The target was a glycosyltransferase family 4 protein from Bacillota.

Target sequence: MPLTVRKKNRRRILFVGRDFERKGGPVLIQAFKKLKNDIFDELELYIAGPKHLNGYELDSNIIFLGDLSQEDLKYYFEICDIFCMPSKFEAYGLVFIEALSFGLPCIGTNKFEMRHFIQNGENGYLLEETDSAEELSNKIQQLLTNEEIFSKVRQEAVKYHEEYSWENVSKKINQISMFNNKP

Starting nanobody, numbered sequentially along the chain: QVQLVESGGGSVQAGGSLRLSCAASGSTDNIEVLGWFRQAPGKEREGVAALPIGRGGTYYADSVKGRFTVSLDNAKNTVYLQMNSLKPEDTALYYCAALLRLRGPLFNEDEYDYWGQGTQVTVSA

Predicted complex (target, then binder):
């Protein structure tokens, strides 16, 4: 069978951030487990940044990536379906711009800078509660099945690439924001 | 369950070109990435190029970027590595590899599930 004729459902959720607790990692794991067990058994969660996740019972579909190089992170942005970082607070938010530039719809919290990048219902969803696994699981489910949002984000990605060329984004990620305390 | 057969290796002078082929057969519908690795004498095996199946682009090691191109002939389940502007440093045994599940860095050879036997590329000065 030809390698590329098989159609796969959207199933890959990307989280990026070394500060796992503040960036909403725990509530994302809770939401993921609920969705996987109840609705989407093929879901995969990719966690980039934290060196380890002690104290979390990990499903085989929760993939701990560790601290990735710029090139490897680019690859995961290109193959994942949505970006989800339900941060309690995010002052800068460049990672949402990057995700959108790779065509990933985003889930963030309805707070400060995330409201500037995420247009609720257009390129992703904003969460009203930072610690609600139920709200987050519902938004993930809604996002993964919303063809109109995916189409719009893909169309807009060219704009982000022109302003934030991959070379320029890579330099900024190294120097400024997504990995604030690069080891 | 997956068989990978490389071909197209050979000897060429510096500045020349070669095209490697990797035909995939067997249970190929679960392949997530097809990759090319190489091992020069006395060196560790290193990633060269990778092609995720479906969504995504093509990925290259810095040492070959701009000179090598990976592509897929979907009808033949064959991935190609077009190697241009070859240098003596490109001399190596080139392997095709298939990865069934993404778990880390794209060029982490330990994660690749199936490997071909390799095809030799020799670039003379």
């Amino acid at each position: 069978m030809p390698l590329t004729v098989r159609k796969k459902n959207r199933r890959r959720i990307l989280f990026v951030g070394r500060d796992f607790e503040r960036k909403g990692g725990p509530v994302l794991i809770q939401a993921f487990k609920k969705l996987k067990n109840d609705i989407f058994d093929e879901l995969e969660l990719y966690i980039a940044g934290p060196k380890h996740l002690n104290g979390y019972e990990l499903d085989s579909n929760i993939i701990f990536l560790g601290d990735l190089s710029q090139e490897d992170l680019k690859y995961y942005f290109e193959i994942c379906d949505i970006f989800c970082m339900p941060s309690k607070f995010e002052a800068y938010g460049l990672v949402f711009i990057e995700a959108l530039s790779f065509g990933l719809p985003c889930i963030g919290t309805n707070k400060f800078e995330m409201r500037h990048f995420i247009q609720n219902g257009e390129n992703g969803y904003l969460l009203e509660e930072t610690d609600s696994a139920e709200e987050l699981s519902n938004k993930i489910q809604q996002l993964l099945t919303n063809e109109e949002i995916f189409s719009k984000v893909r169309q807009e990605a060219v704009k982000y690439h022109e302003e934030y060329s991959w070379e320029n984004v890579s330099k900024k990620i190294n120097q400024i924001s997504m990995f604030n305390n690069k080891p | 369950q997956v068989q990978l057969v490389e071909s197209g290796g050979g000897s060429v002078q510096a500045g020349g070109s070669l095209r490697l082929s990797c035909a995939a057969s067997g249970s190929t519908d679960n392949i997530e990435v097809l990759g090319w690795f190489r091992q020069a004498p006395g060196k560790e095996r290193e990633g060269v190029a990778a092609l995720p199946i479906g969504r995504g682009g093509t990925y290259y090691a810095d040492s070959v970027k701009g000179r090598f191109t990976v592509s897929l002939d979907n009808a033949k389940n064959t991935v190609y590595l077009q190697m241009n502007s070859l240098k003596p440093e490109d001399t190596a045994l080139y392997y095709c590899a298939a990865l069934l599940r993404l778990r880390g860095p794209l060029f982490n050879e330990d994660e690749y599930d199936y490997w071909g036997q390799g095809t030799q590329v020799t670039v003379s000065a």

All structures and binding outcomes here were computed, and none was tested by experiment.

The first design, I31V/L99V, raised predicted affinity greatly. In CDR1, the smaller Val31 lay against the target's Leu3, as Ile31 had, while CDR3 position 99 made no lasting target contact before or after. Elsewhere, the binder's Ala24 and Thr28 settled against Leu3, and Thr28 hydrogen-bonded to the target's Met1 backbone, although contacts with the target's Arg6, Lys8 and Arg11 disappeared. The smaller side chains may have allowed a closer fit around the target's N-terminus, but neither mutation was tested alone. This design became the incumbent.

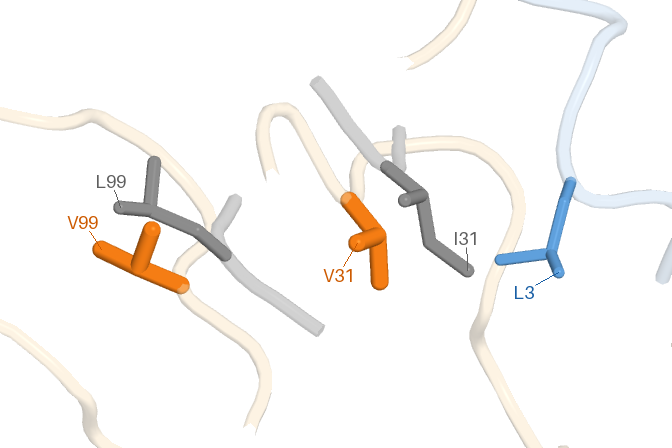
I31V/L99V beside the target's Leu3, with old side chains in gray, new ones in orange and target residues in blue. Here and below, any dashes link polar atoms that lie close in one sampled model; the discussion ignores those that don't recur across predictions.

With D29I/R103F, computed binding went down. Asp29 had rested against the target's Met1, which isoleucine only grazed. In CDR3, Phe103 preserved the contact with the target's Ile63 but could not replace arginine's hydrogen bond to the Ser60 backbone. Either loss could have contributed, and the incumbent stayed.

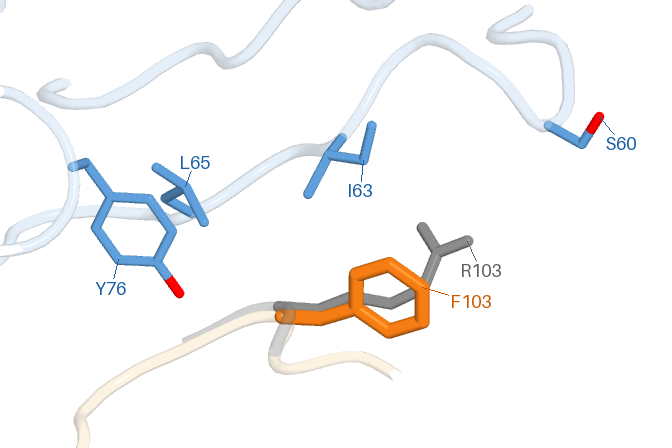
R103F with the target's Ser60, Ile63, Leu65 and Tyr76.

R55S/R103L/P105W was predicted to impair binding. Arg55 in CDR2 had lain against the target's Ile79, hydrogen-bonded to its backbone and formed a salt bridge with Asp81; the short serine bonded to Glu78 instead. Leu103 kept only the target's Ile63. Trp105 exchanged proline's contact with the target's Leu68 for one with Asp72 and a bond to the Leu65 backbone. The binder's framework gained contacts at Glu71 and lost others at Thr4, suggesting an unhelpful shift in position.

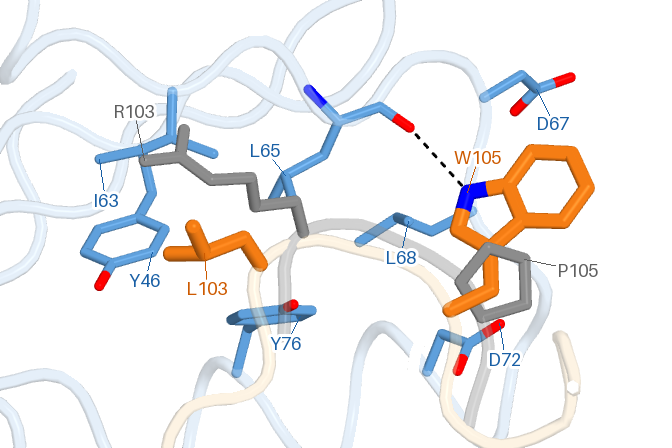
R103L/P105W with the target's Tyr46, Ile63, Leu65, Leu68, Asp72 and Tyr76.

Predicted affinity fell sharply with Y59S/P105K/L106P. The binder's Tyr59 had lain against the target's Tyr75 and hydrogen-bonded to its backbone and to Glu78, but serine scarcely reached either. Lys105 traded the target's Leu68 for Asp72. Pro106 still touched Tyr75 but, having no amide hydrogen, lost leucine's backbone bond to Asp72. Together, the mutations probably loosened the hold on this target helix.

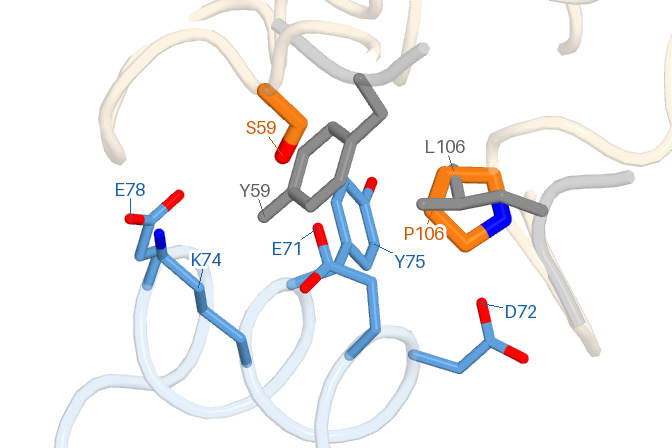
Y59S/L106P with the target's Glu71, Asp72, Lys74, Tyr75 and Glu78.

T28L/L102R was far less likely to bind, by the model. No reliable complex emerged, so there were no new contacts to inspect. In the incumbent, Thr28 bonded to the target's Met1 backbone, while Leu102 in CDR3 nestled against the target's Tyr75 and Tyr76 and bonded to Tyr76 through its own backbone. A long, charged arginine may have suited that aromatic patch poorly, though Leu28 could also have been responsible.

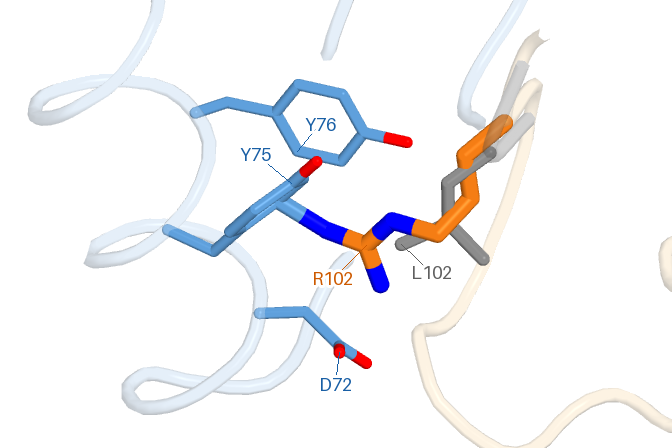
L102R with the target's Asp72, Tyr75 and Tyr76.

For D29R/L102W, computed binding dropped steeply, and the model could not settle on a placement. The mutations reversed the charge beside the target's Met1 and brought a bulky ring system to the target's tyrosine pair. Both replacements for Leu102 were larger than leucine, hinting at limited room, although each came with another mutation.

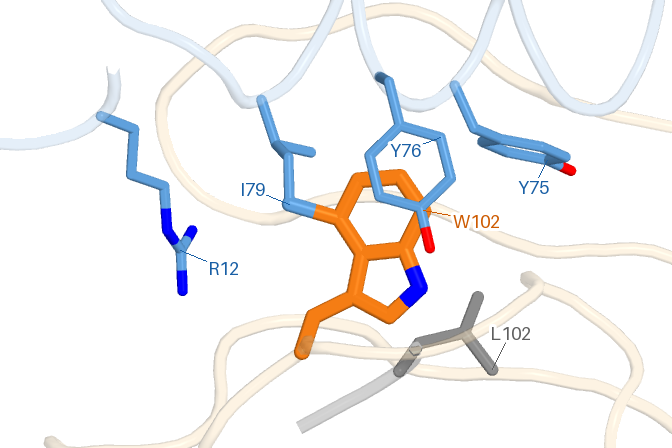
L102W with the target's Arg12, Tyr75, Tyr76 and Ile79.

S27Y/P52F/R55V was predicted to impair binding severely and yielded no trustworthy arrangement. Ser27 had only brushed the target's Met1, but Pro52 had sat against Tyr75, and valine could not reproduce Arg55's salt bridge to Asp81. Replacing a compact, rigid proline with phenylalanine might have crowded the helix or reshaped CDR2.

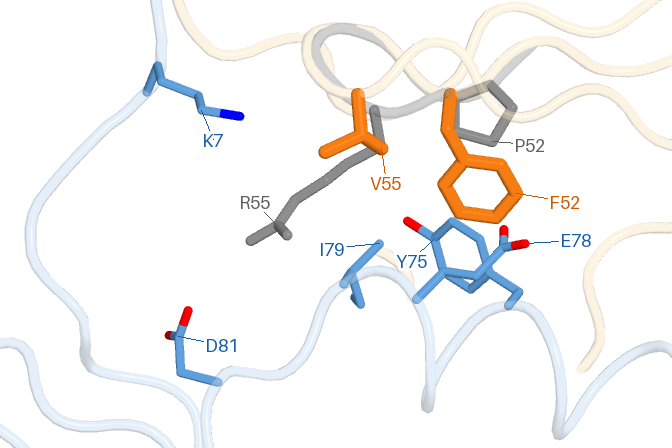
R55V/P52F laid onto the earlier design's pose, with the target's Lys7, Tyr75, Glu78, Ile79 and Asp81.

S27T/R55Q left predicted affinity essentially unchanged, and the incumbent remained. Thr27 lost a marginal contact with the target's Met1. Gln55 only skimmed the target's Glu78 and Ile79, giving up arginine's hydrogen bond and salt bridge. It also removed a positive charge near the target's Arg12, which may have offset those losses.

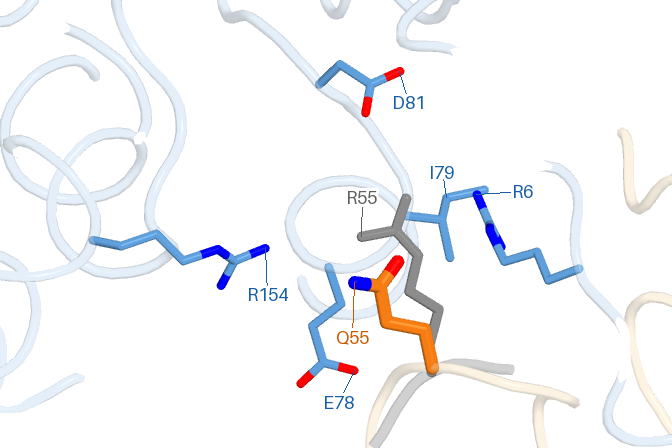
R55Q with the target's Arg6, Glu78, Ile79, Asp81 and Arg154.

Computed binding held about level with Y59L/R103L. Leu59 touched the target's Glu71 in place of Tyr75 and Glu78, and Leu103 retained Ile63 without the bond to Ser60. The contacts did not explain why these losses cost so little. Still, the hydrogen bonds of the binder's Tyr59 and Arg103 appeared dispensable here, which cautioned against blaming the earlier declines on them alone.

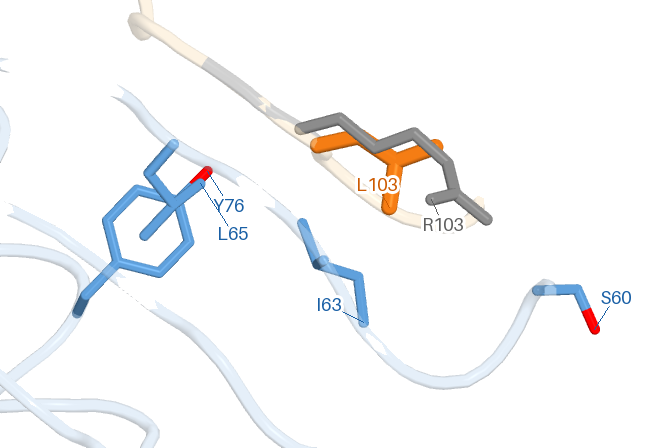
R103L with the target's Ser60, Ile63, Leu65 and Tyr76.

Predicted affinity increased with I53T/G57S/R101Q. In CDR2, Thr53 kept isoleucine's contact with the target's Leu3 but let go of Thr4. Gly57 had hardly met the target's Glu78, whereas Ser57 hydrogen-bonded to it through both backbone and side chain. In CDR3, Arg101 had formed a salt bridge with the target's Glu44 while sitting near the like-charged Arg12; neutral Gln101 hydrogen-bonded to Glu44 and Tyr46 instead. Added bonding and reduced repulsion plausibly both helped, though their shares were unknown. All three mutations were carried into the new incumbent.

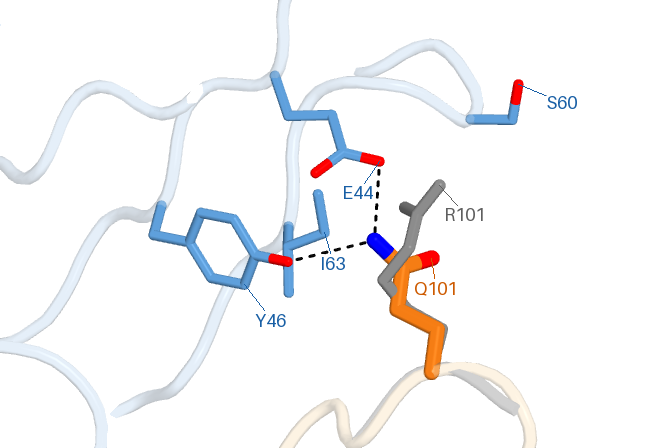
R101Q with the target's Glu44, Tyr46, Ser60 and Ile63.

D29E/Y59V/R103H made little difference to computed binding. Glu29 preserved both the negative charge and the contact with the target's Met1. Val59 retained only Glu71 among tyrosine's partners on the target helix, and His103 kept Ile63 while losing Ser60. Positions 59 and 103 again tolerated change, but the incumbent was not displaced.

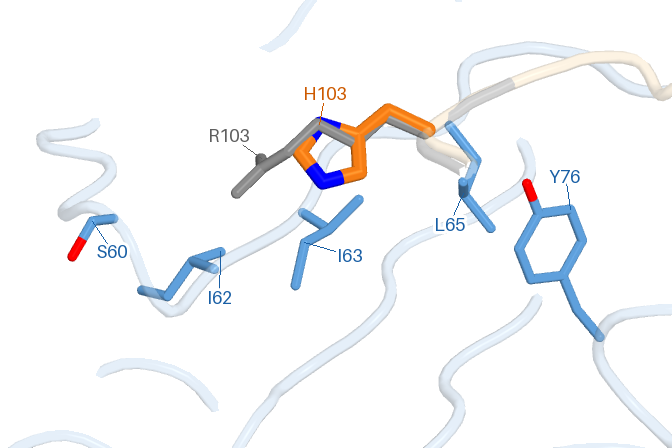
R103H with the target's Ser60, Ile62, Ile63, Leu65 and Tyr76.

T28H/G54Y was about as likely to bind as the incumbent, by the model. His28 stayed against the target's Leu3 without threonine's bond to Met1, and Tyr54 leaned on the target's Arg6, which glycine had only approached. Meanwhile, the binder's Val31 and Thr53 lost Leu3, so the new contact may simply have balanced a looser N-terminal grip. Neither mutation was kept.

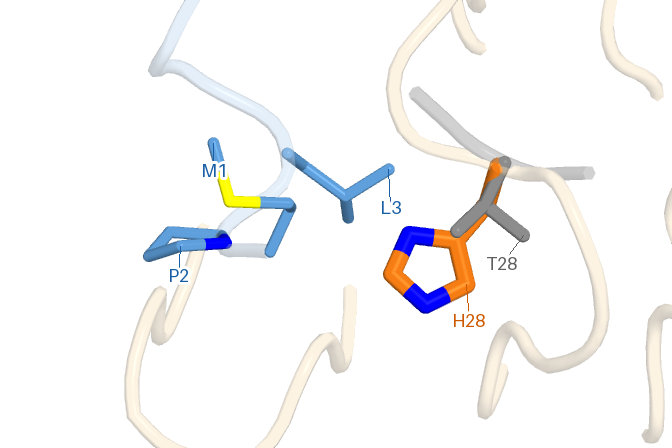
T28H with the target's Met1, Pro2 and Leu3.

R55Q/Y59F/G104L brought a large fall in predicted affinity, with no dependable model of the complex. Gln55 gave up the charge that had paired with the target's Asp81, and Phe59 lacked tyrosine's hydroxyl, but comparable losses had been tolerated earlier. Suspicion therefore fell on CDR3's Gly104, whose backbone had bonded to the target's Tyr76. A leucine side chain might have obstructed that close approach, although no design isolated it.

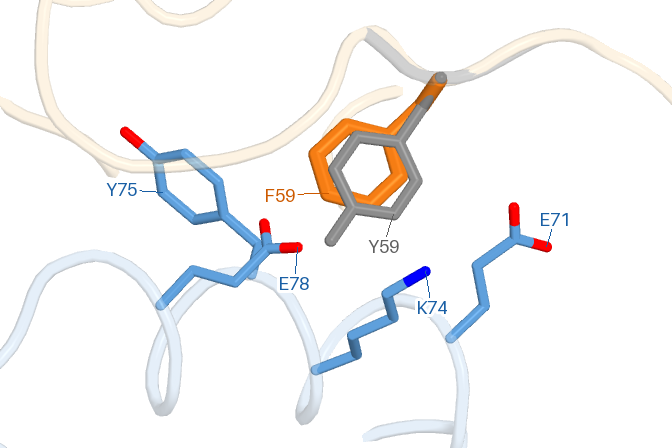
Y59F laid onto the earlier design's pose, with the target's Glu71, Lys74, Tyr75 and Glu78.

Computed binding went down with S57T/R103Y. Thr57 still hydrogen-bonded to the target's Glu78, but serine's backbone bond was gone. Tyr103 lay against the target's Tyr46 and Ile63 and lost Ser60. The binder's Arg55 also left Ile79 and Asp81 for the Glu78 backbone, so threonine's extra methyl may have disturbed CDR2.

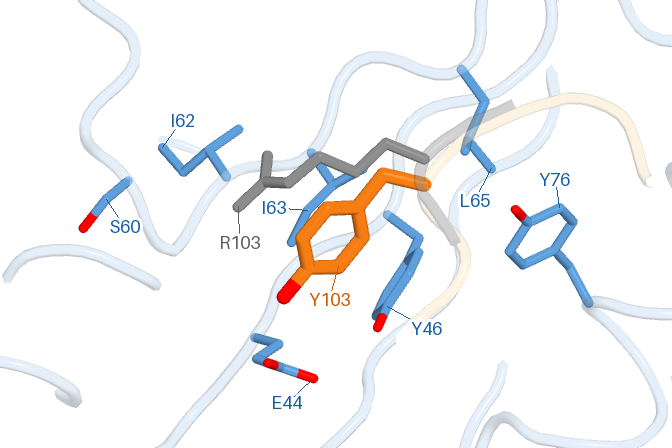
R103Y with the target's Glu44, Tyr46, Ser60, Ile62, Ile63, Leu65 and Tyr76.

Under Y59K/R103I, predicted affinity decreased. Lys59 kept the target's Glu71 and gained a salt bridge with Asp72, but abandoned Lys74, Tyr75 and Glu78. Ile103 held Ile63 without the Ser60 bond. The neighboring Leu102 lost its close fit against the target's Tyr76, perhaps a greater cost than an exposed salt bridge could repay.

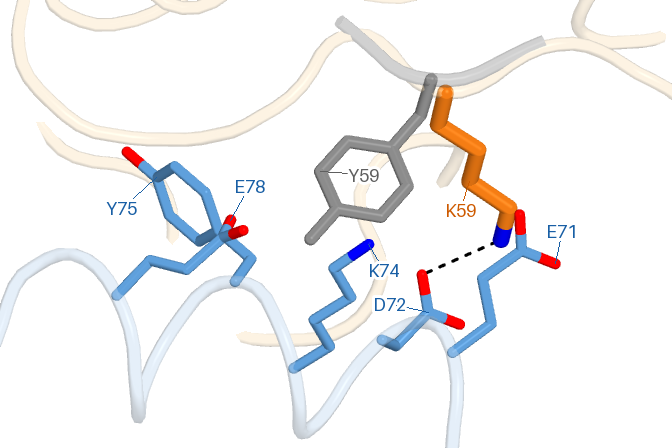
Y59K with the target's Glu71, Asp72, Lys74, Tyr75 and Glu78.

The best design overall was thus I31V/I53T/G57S/L99V/R101Q, with a confidently modelled interface and far higher predicted affinity than the starting nanobody.

Final sequence: QVQLVESGGGSVQAGGSLRLSCAASGSTDNVEVLGWFRQAPGKEREGVAALPTGRGSTYYADSVKGRFTVSLDNAKNTVYLQMNSLKPEDTALYYCAAVLQLRGPLFNEDEYDYWGQGTQVTVSA

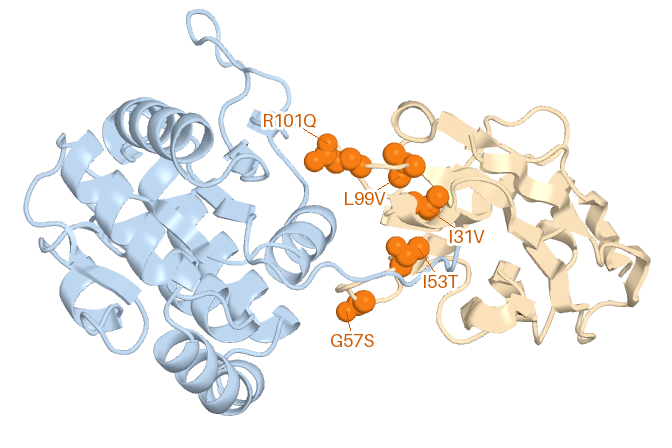
The final complex, with the target in pale blue, the binder in pale orange and side chains differing from the start as orange spheres.

The predictions favored a binder that enclosed the target's Leu3 with small or aliphatic side chains, including Ala24, Thr28, Val31, Leu34, Thr53 and Leu72, while Thr28, Asn74 and Asn77 hydrogen-bonded to the N-terminal segment. At the target's Tyr75 and Tyr76, they favored compact nonpolar residues, Pro52, Leu102 and Leu106, with backbone bonds from Leu102, Gly104 and Leu106. Polar partners suited the edges: Ser57 for the target's Glu78, and neutral Gln101 for Glu44 and Tyr46. Binder positions 55, 59 and 103 accepted some substitutions, though no design changing them surpassed the incumbent. The changes to avoid, with the caveat that each was tested alongside others, were added bulk at 52, 102 or 104, a positive charge at 102, and proline at 106.